User: What is the target, and where does the antibody sit on it?

Expert: It is the Rieske iron-sulfur subunit of the cytochrome bc1 complex from Nonomuraea mesophila, possibly just one domain. The site is mostly loops.

User: Here is the target: MKGKVLAKTADVPVGGGTLNEDLKIVVTQPEEGVYKAFSSLCTHKGCVVSTPENNVITCACHGSEFAADSGKATKGPATGGLAAYQVKVEGDGIVVA

And the starting Fv: VH: QVQLVQSGAEVKKPGSSVKVSCKASGGTLSKLVISWVRQAPGQGLEWMGWILQIYELENYAQKFQGRVIITADESSNTAYMELNSLKSEDTAVYYCAKAIDDDEDDDDYFYADILDIWGQGTMVTVSS VL: DIVLTQTPLSLPVSLGDQASISCRSSQSLDDYDDDDDLHWYLQKPGQSPKLLIYKVSNRASGVPDRFSGSGSGTDFTLKISRVEAEDLGVYFCSQGDYDMHLTFGAGTKLELK

Folding the sequences together gives this model.
């Protein structure tokens, strides 16, 4: 994953995010100028999660929820958090560090 | 059709480590969910963990957390299971197995738990 | 972890008998809008395990229709309508419903009387 461009900063709303469907990564912006990246595959059954709304990532398959800043499971049935990636901003892109 | 071929039997001393290989043919291993399952003599099956390399995902049974490292090498199409700090109770046959493929173009989810192709097994004997 | 309890642990049969093996889960495997994640494997002597039935009742490729699975929630059953010599071995149920962690039952040895 290192060096892969995940998203443009312009495509990541504050409190929201965008999906990189090819890499199965959700990119979030929990606070202005702070970007995070997690696996978009729910730890319960591997369903692709939705982008966050108000910093809550939701899995539509069974209703699991995850925090957009940490990937931690906050509502079951999932109990494990989403795998996290370190990221950095390079130009207008968000890149795996 | 995918096939999984494992490395040969090993005899190890307590306190050492073992690394068992699992080479895939007929498919791209990095796109498969590969589990490791062991079976002590005369006993049942015990799941150790799985890897899905393409998405850098790993999952480990709590019993083995911190002692087992599951990796994969895309260039050799081979998965590995390394078990450290071996004890006599680690004497077992170690299997790799792949999860069933969803043969539809469906991004909804994947199965990690339905193991449809198994390697031949690798006997690891831990004795002093 | 979810514990799967198989009964009986040993099942002596004659060829042509009907056989029935039980698997009970310590927690419900009900997956709302999906079939329960309960699977069955057969391990013949000296061989690797082989997938037999997945998601309660679906036969894996090449598995004869004398094998059937049923059940829901916590109670599951594998049936063999007419046992043949090639069916002898150890049967394991398995699950991976919660957080994709897999567990197996202890096994049921199907053997000749």
């Amino acid at each position: 994953m290192k060096g892969k461009v995940l998203a443009k900063t312009a495509d990541v709303p504050v409190g929201g995010g965008t999906l990189n469907e090819d890499l199965k990564i959700v990119v979030t912006q929990p606070e202005e100028g702070v970007y995070k990246a997690f696996s978009s595959l729910c730890t319960h059954k591997g369903c692709v999660v939705s982008t966050p709304e108000n910093n809550v990532i939701t899995c539509a398959c069974h209703g699991s929820e995850f925090a957009a800043d940490s990937g931690k499971a906050t509502k079951g049935p999932a109990t494990g958090g989403l795998a996290a990636y370190q990221v950095k901003v390079e130009g207008d892109g968000i890149v795996v560090a | 059709q995918v096939q999984l071929v494992q490395s040969g039997a090993e005899v190890k001393k307590p306190g050492s480590s073992v690394k068992v290989s699992c080479k895939a043919s007929g498919g791209t291993l990095s796109k498969l969910v590969i589990s490791w399952v062991r079976q002590a003599p005369g006993q049942g099956l015990e799941w150790m963990g799985w890897i899905l390399q393409i998405y850098e995902l790993e999952n480990y049974a709590q019993k083995f957390q911190g002692r087992v490292i599951i990796t994969a090498d895309e260039s050799s199409n081979t998965a590995y299971m390394e078990l450290n700090s071996l004890k006599s109770e680690d004497t077992a046959v170690y299997y790799c197995a792949k999860a069933i493929d969803d043969d539809e173009d469906d991004d909804d989810y994947f199965y990690a738990d339905i193991l449809d192709i198994w390697g031949q097994g690798t006997m690891v004997t831990v004795s002093s | 972890d979810i514990v799967l309890t198989q009964t009986p642990l040993s099942l002596p049969v004659s060829l042509g008998d009907q056989a029935s093996i039980s698997c009970r889960s310590s927690q419900s495997l009900d997956d709302y809008d999906d079939d329960d994640d309960l699977h069955w494997y057969l391990q013949k002597p000296g061989q690797s395990p082989k997938l037999l039935i997945y998601k309660v009742s679906n036969r894996a490729s090449g598995v004869p229709d004398r094998f059937s699975g049923s059940g829901s929630g916590t109670d599951f059953t594998l049936k063999i309508s007419r046992v043949e010599a090639e069916d002898l071995g150890v049967y394991f149920c398995s699950q991976g419903d919660y957080d994709m962690h897999l567990t197996f039952g202890a096994g049921t040895k199907l053997e000749l009387k």

How should I read the results?

Expert: Every structure and outcome is a computed prediction, with nothing measured. HC and LC mark the binder's heavy and light chains, each numbered sequentially. Each step is compared with the current lead, initially the starting design.

User: What does HC Y55F do in CDR-H2?

Expert: It ranks far lower. HC Y55 rests against target L23, K24 and L41, and its backbone hydrogen-bonds to target Y85. With phenylalanine, the model cannot place the binder reliably. Only a hydroxyl is removed, so it may matter, though these contacts do not show why.

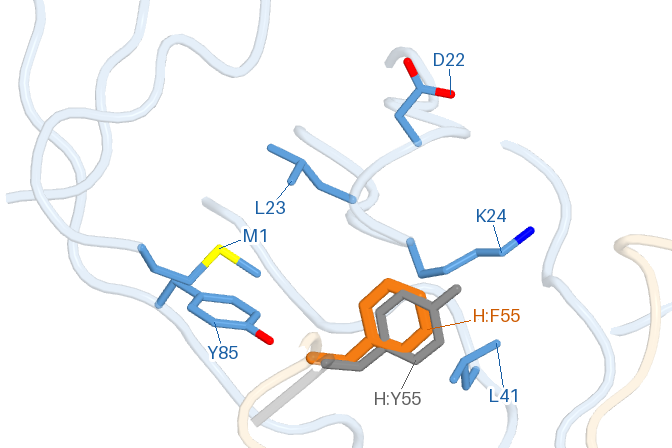
HC Y55F near target L23, K24, L41 and Y85, with the old side chain gray, the new one orange and target residues blue. Only one of the repeated predictions is pictured each time, with dashes for its possible hydrogen bonds; some don't hold up in repeat predictions, and the text doesn't count them.

User: And LC D99G, in CDR-L3?

Expert: The predicted effect is strongly negative. The aspartate hydrogen-bonds to both the side chain and backbone of target T79. Glycine has no side chain to do this, and no dependable pose emerges.

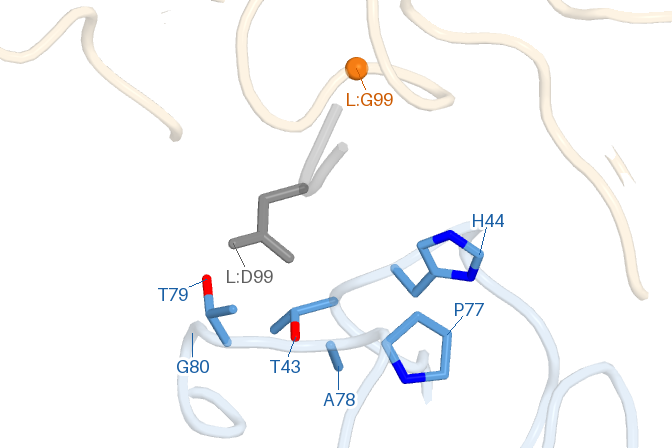
LC D99G, overlaid on the earlier pose, near target T79.

User: What about HC Y55E/E56T/F110S?

Expert: This is expected to be a much weaker binder, and its placement is uncertain. Besides the HC Y55 ring, it replaces HC E56, which bonds to the backbone of target M1, and HC F110, which covers target L41 and G46. Losing two aromatics around L41 is plausibly costly, but the changes cannot be separated.

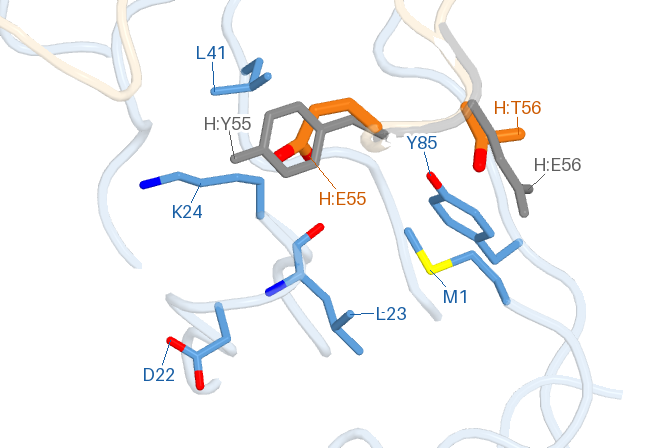
HC Y55E/E56T, overlaid on the earlier pose, near target M1, L23 and L41.

User: How does HC Y55V/D107G fare?

Expert: It ranks far lower, with no trustworthy pose. Valine probably cannot span the surface tyrosine covers. HC D107, in CDR-H3, only grazes target K24, though glycine could also loosen that loop.

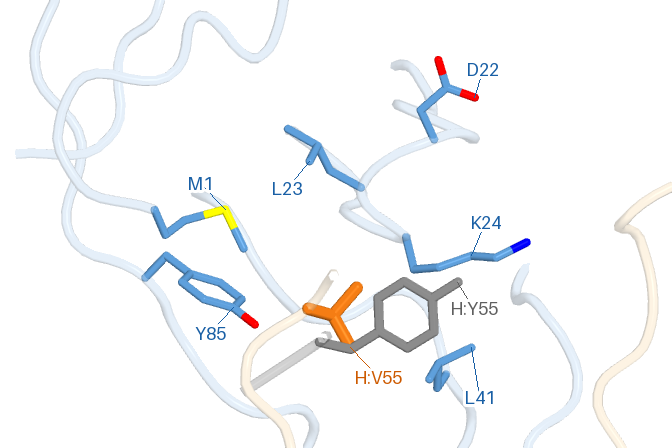
HC Y55V near target L23, K24 and L41.

User: What happens with HC D108Y/LC D37E?

Expert: The predicted effect is positive, making this the current lead. In CDR-H3, HC D108 merely brushes the target, while tyrosine settles against C47 and V48, an uncharged surface that should suit a ring. In CDR-L1, the LC 37 salt bridge to target K45 fades to a faint contact. LC D34 also gains a hydrogen bond to target H62, and LC M100 reaches target H44. This step alone cannot apportion credit.

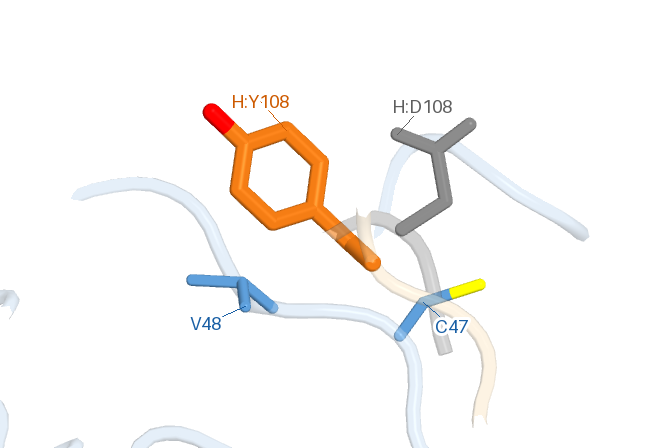
HC D108Y beside target C47 and V48.

User: And HC E56D?

Expert: It ranks about the same, so glutamate stays. The shorter acid trades packing and a hydrogen bond at target M1 for the same at target Y85, apparently an even exchange.

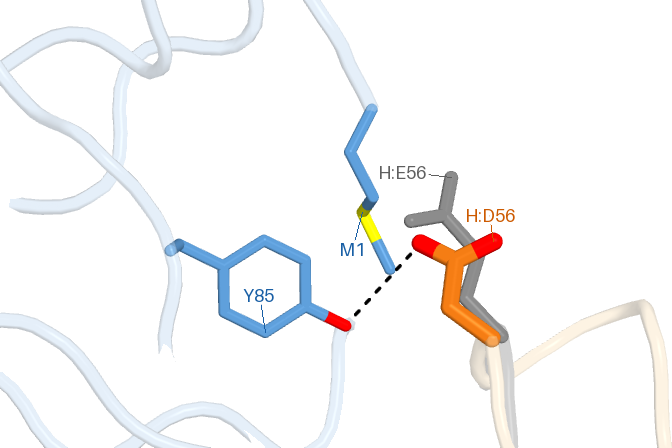
HC E56D with target M1 and Y85.

User: What does LC Y32I do in CDR-L1?

Expert: The predicted effect is neutral, and it is not kept. Tyrosine lies against target H62 and P77, whereas isoleucine only skims H62. The LC D34 bond to H62 and an HC Y109 contact with target K45 also disappear, suggesting these contacts add little here.

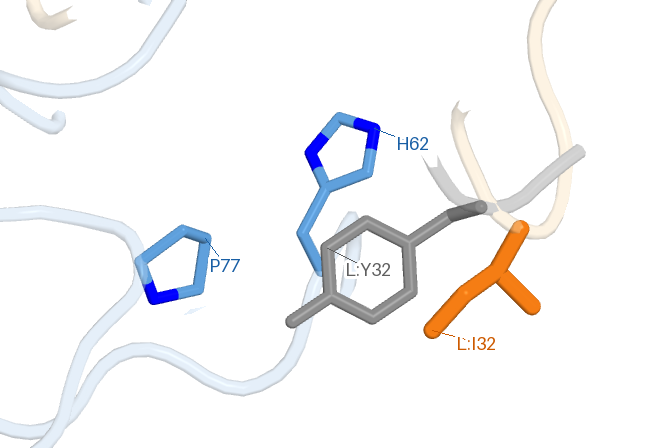
LC Y32I with target H62 and P77.

User: How about HC Y55G/Y109L?

Expert: A much weaker binder is expected, and the pose is unresolved. Glycine removes the HC Y55 ring, while leucine replaces a CDR-H3 ring lying on target K45 and C47. Given the earlier steps, the position 55 change could suffice to explain it.

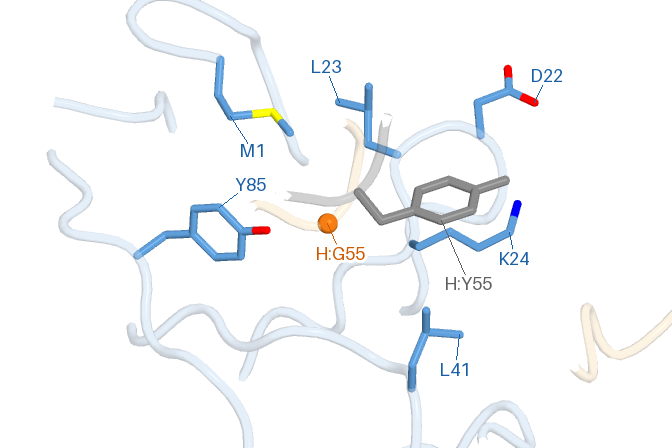
HC Y55G near target L23, K24 and L41.

User: And HC E58Q/Y109S?

Expert: That ranks higher and becomes the current lead. HC 58, in CDR-H2, makes no lasting contact either way. HC S109 gives up tyrosine's packing but forms a backbone-to-backbone hydrogen bond with target G46, while HC Y108 shifts from target V48 toward K45 and H62. A small residue may let the loop sit closer, though neither change is tested alone.

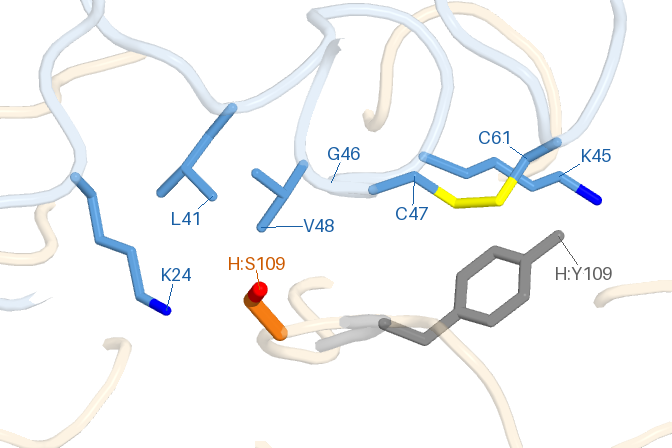
HC Y109S near target K45, G46 and C47.

User: What comes of HC Y108F/S109N/LC D99N?

Expert: The predicted effect is sharply negative. HC Y108 packs against target K45, C47 and H62 and hydrogen-bonds to H62, but phenylalanine ends up at K24. HC N109 loses the G46 bond. LC N99 keeps its bonds to target T79 and the G80 backbone, but loses the T79 backbone and A78. HC L57 also leaves target L41. Any of the three changes could be responsible.

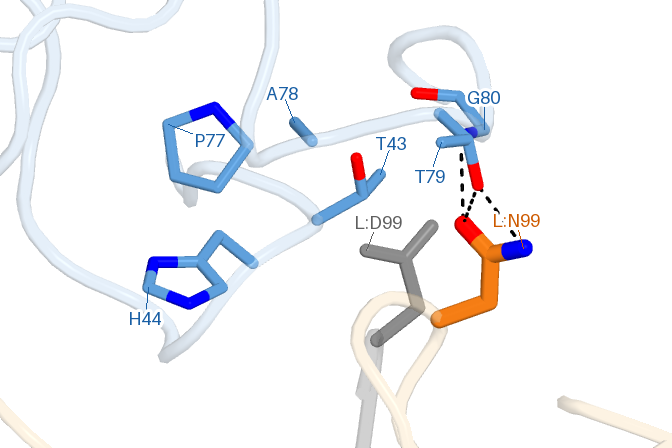
LC D99N near target A78, T79 and G80.

User: And LC D99Q by itself?

Expert: It ranks far lower, without a reliable pose. Glutamine is longer and neutral. Since glycine also fares badly, the target's A78 to G80 loop seems to favor aspartate's particular reach and charge.

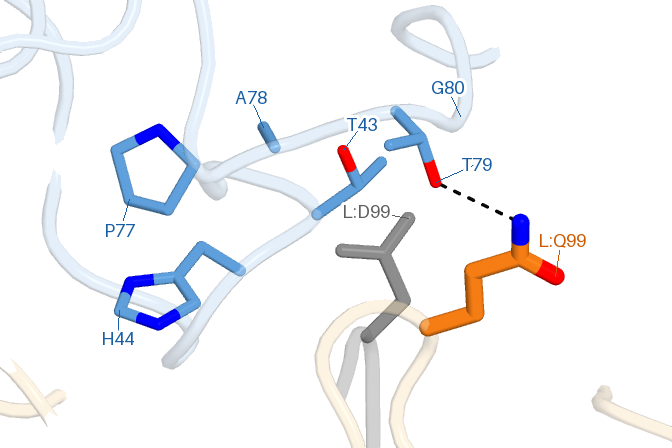
LC D99Q near target A78, T79 and G80.

User: What about HC D107Y/Y108I?

Expert: It is expected to be a far weaker binder. HC 107 moves from target C61 to C47, while isoleucine at 108 holds no steady contact. The HC S109 bond to target G46 and the LC M100 contact with target H44 vanish. A ring one position earlier, even with a new salt bridge from HC D106 to target K24, apparently cannot compensate.

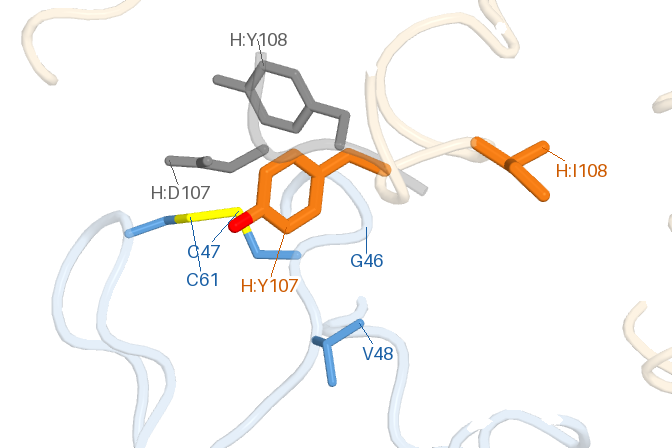
HC D107Y/Y108I near target C47 and C61, with the old binder overlaid on the new pose.

User: How does LC H101R do in CDR-L3?

Expert: It ranks higher and is carried forward. Neither residue touches the target consistently, so the contacts leave the gain unexplained.

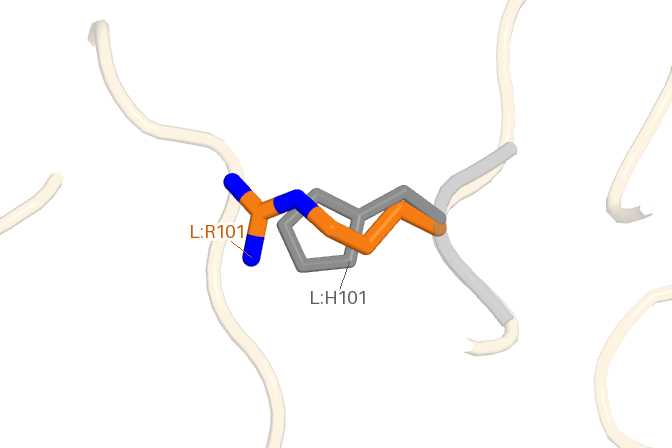
LC H101R, with no target residue close enough to draw.

User: And HC T28S/L29I/LC Y98G?

Expert: A stronger binder is expected, and all three join the current lead. These CDR-H1 and CDR-L3 positions have no stable target contact before or after, but LC E37 gains a salt bridge to target K45. Altered loop shape may be responsible, with no single change isolated.

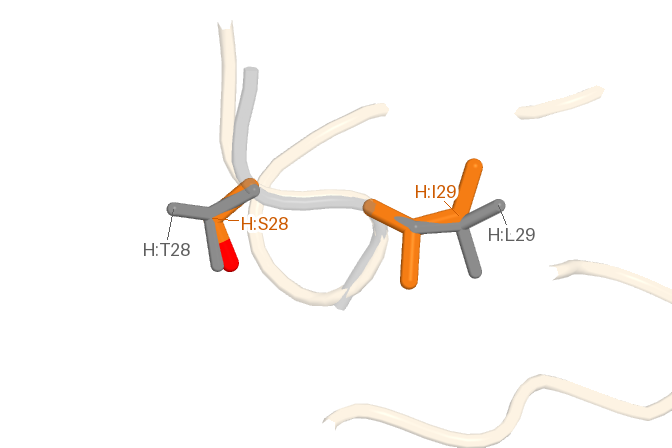
HC T28S/L29I, with no target residue close enough to draw.

User: What does reverting with HC Y108D do?

Expert: The predicted effect is heavily negative. Aspartate contacts target V48, including a backbone hydrogen bond, but abandons K45, C47 and H62, and HC S109 loses its G46 bond. This single change shows how much the current lead depends on that tyrosine.

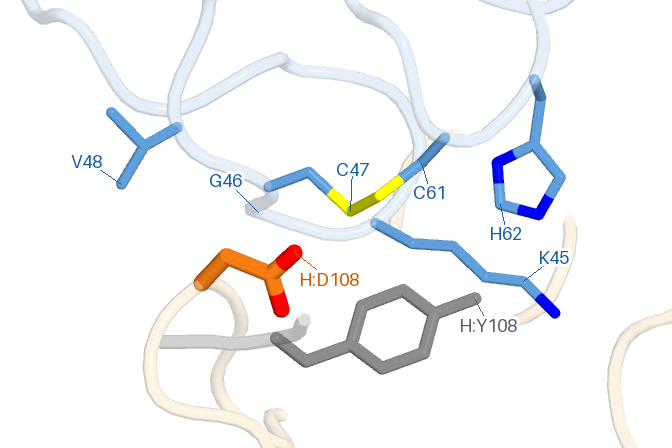
HC Y108D near target K45, C47, V48 and H62.

User: And reverting with LC E37D?

Expert: It ranks about level, so glutamate stays. Either acid forms a salt bridge with target K45, and LC D31 gains a hydrogen bond to target H62. Side-chain length seems unimportant here, which suggests HC D108Y drives the earlier paired gain.

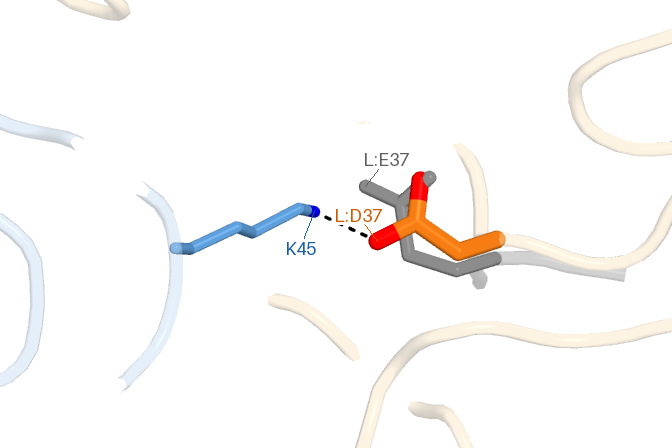
LC E37D with target K45.

User: Which design is best overall?

Expert: The one carrying HC T28S/L29I/E58Q/D108Y/Y109S and LC D37E/Y98G/H101R. It ranks far higher than the start, and its interface is confidently predicted.

Its sequence is: VH: QVQLVQSGAEVKKPGSSVKVSCKASGGSISKLVISWVRQAPGQGLEWMGWILQIYELQNYAQKFQGRVIITADESSNTAYMELNSLKSEDTAVYYCAKAIDDDEDDDYSFYADILDIWGQGTMVTVSS VL: DIVLTQTPLSLPVSLGDQASISCRSSQSLDDYDDDDELHWYLQKPGQSPKLLIYKVSNRASGVPDRFSGSGSGTDFTLKISRVEAEDLGVYFCSQGDGDMRLTFGAGTKLELK

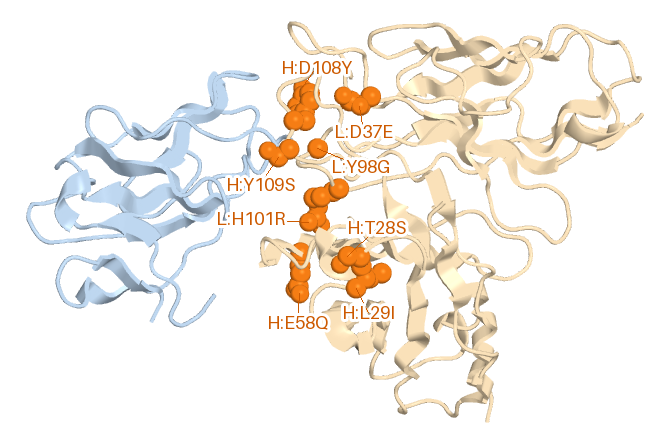
The final complex, with the target pale blue, the binder pale orange and side chains differing from the start as orange spheres.

User: So what does this target want from a binder?

Expert: The predictions favor tyrosine at HC 55 against target L23, K24 and L41, tyrosine at HC 108 against K45, C47 and H62, and aspartate at LC 99 for the T79 loop. Around these, the best design places hydrophobic HC L57 and F110 on target L41 and LC M100 on T43 to K45. It has a small serine at HC 109 beside target G46, and acids at LC 34, 37 and 97 around target K45.

Either acid serves at HC 56 or LC 37, and LC 32 tolerates isoleucine. The predictions argue against replacing HC Y55, HC Y108 or LC D99, since every variant that does so ranks far lower, even with swaps as mild as HC Y55F.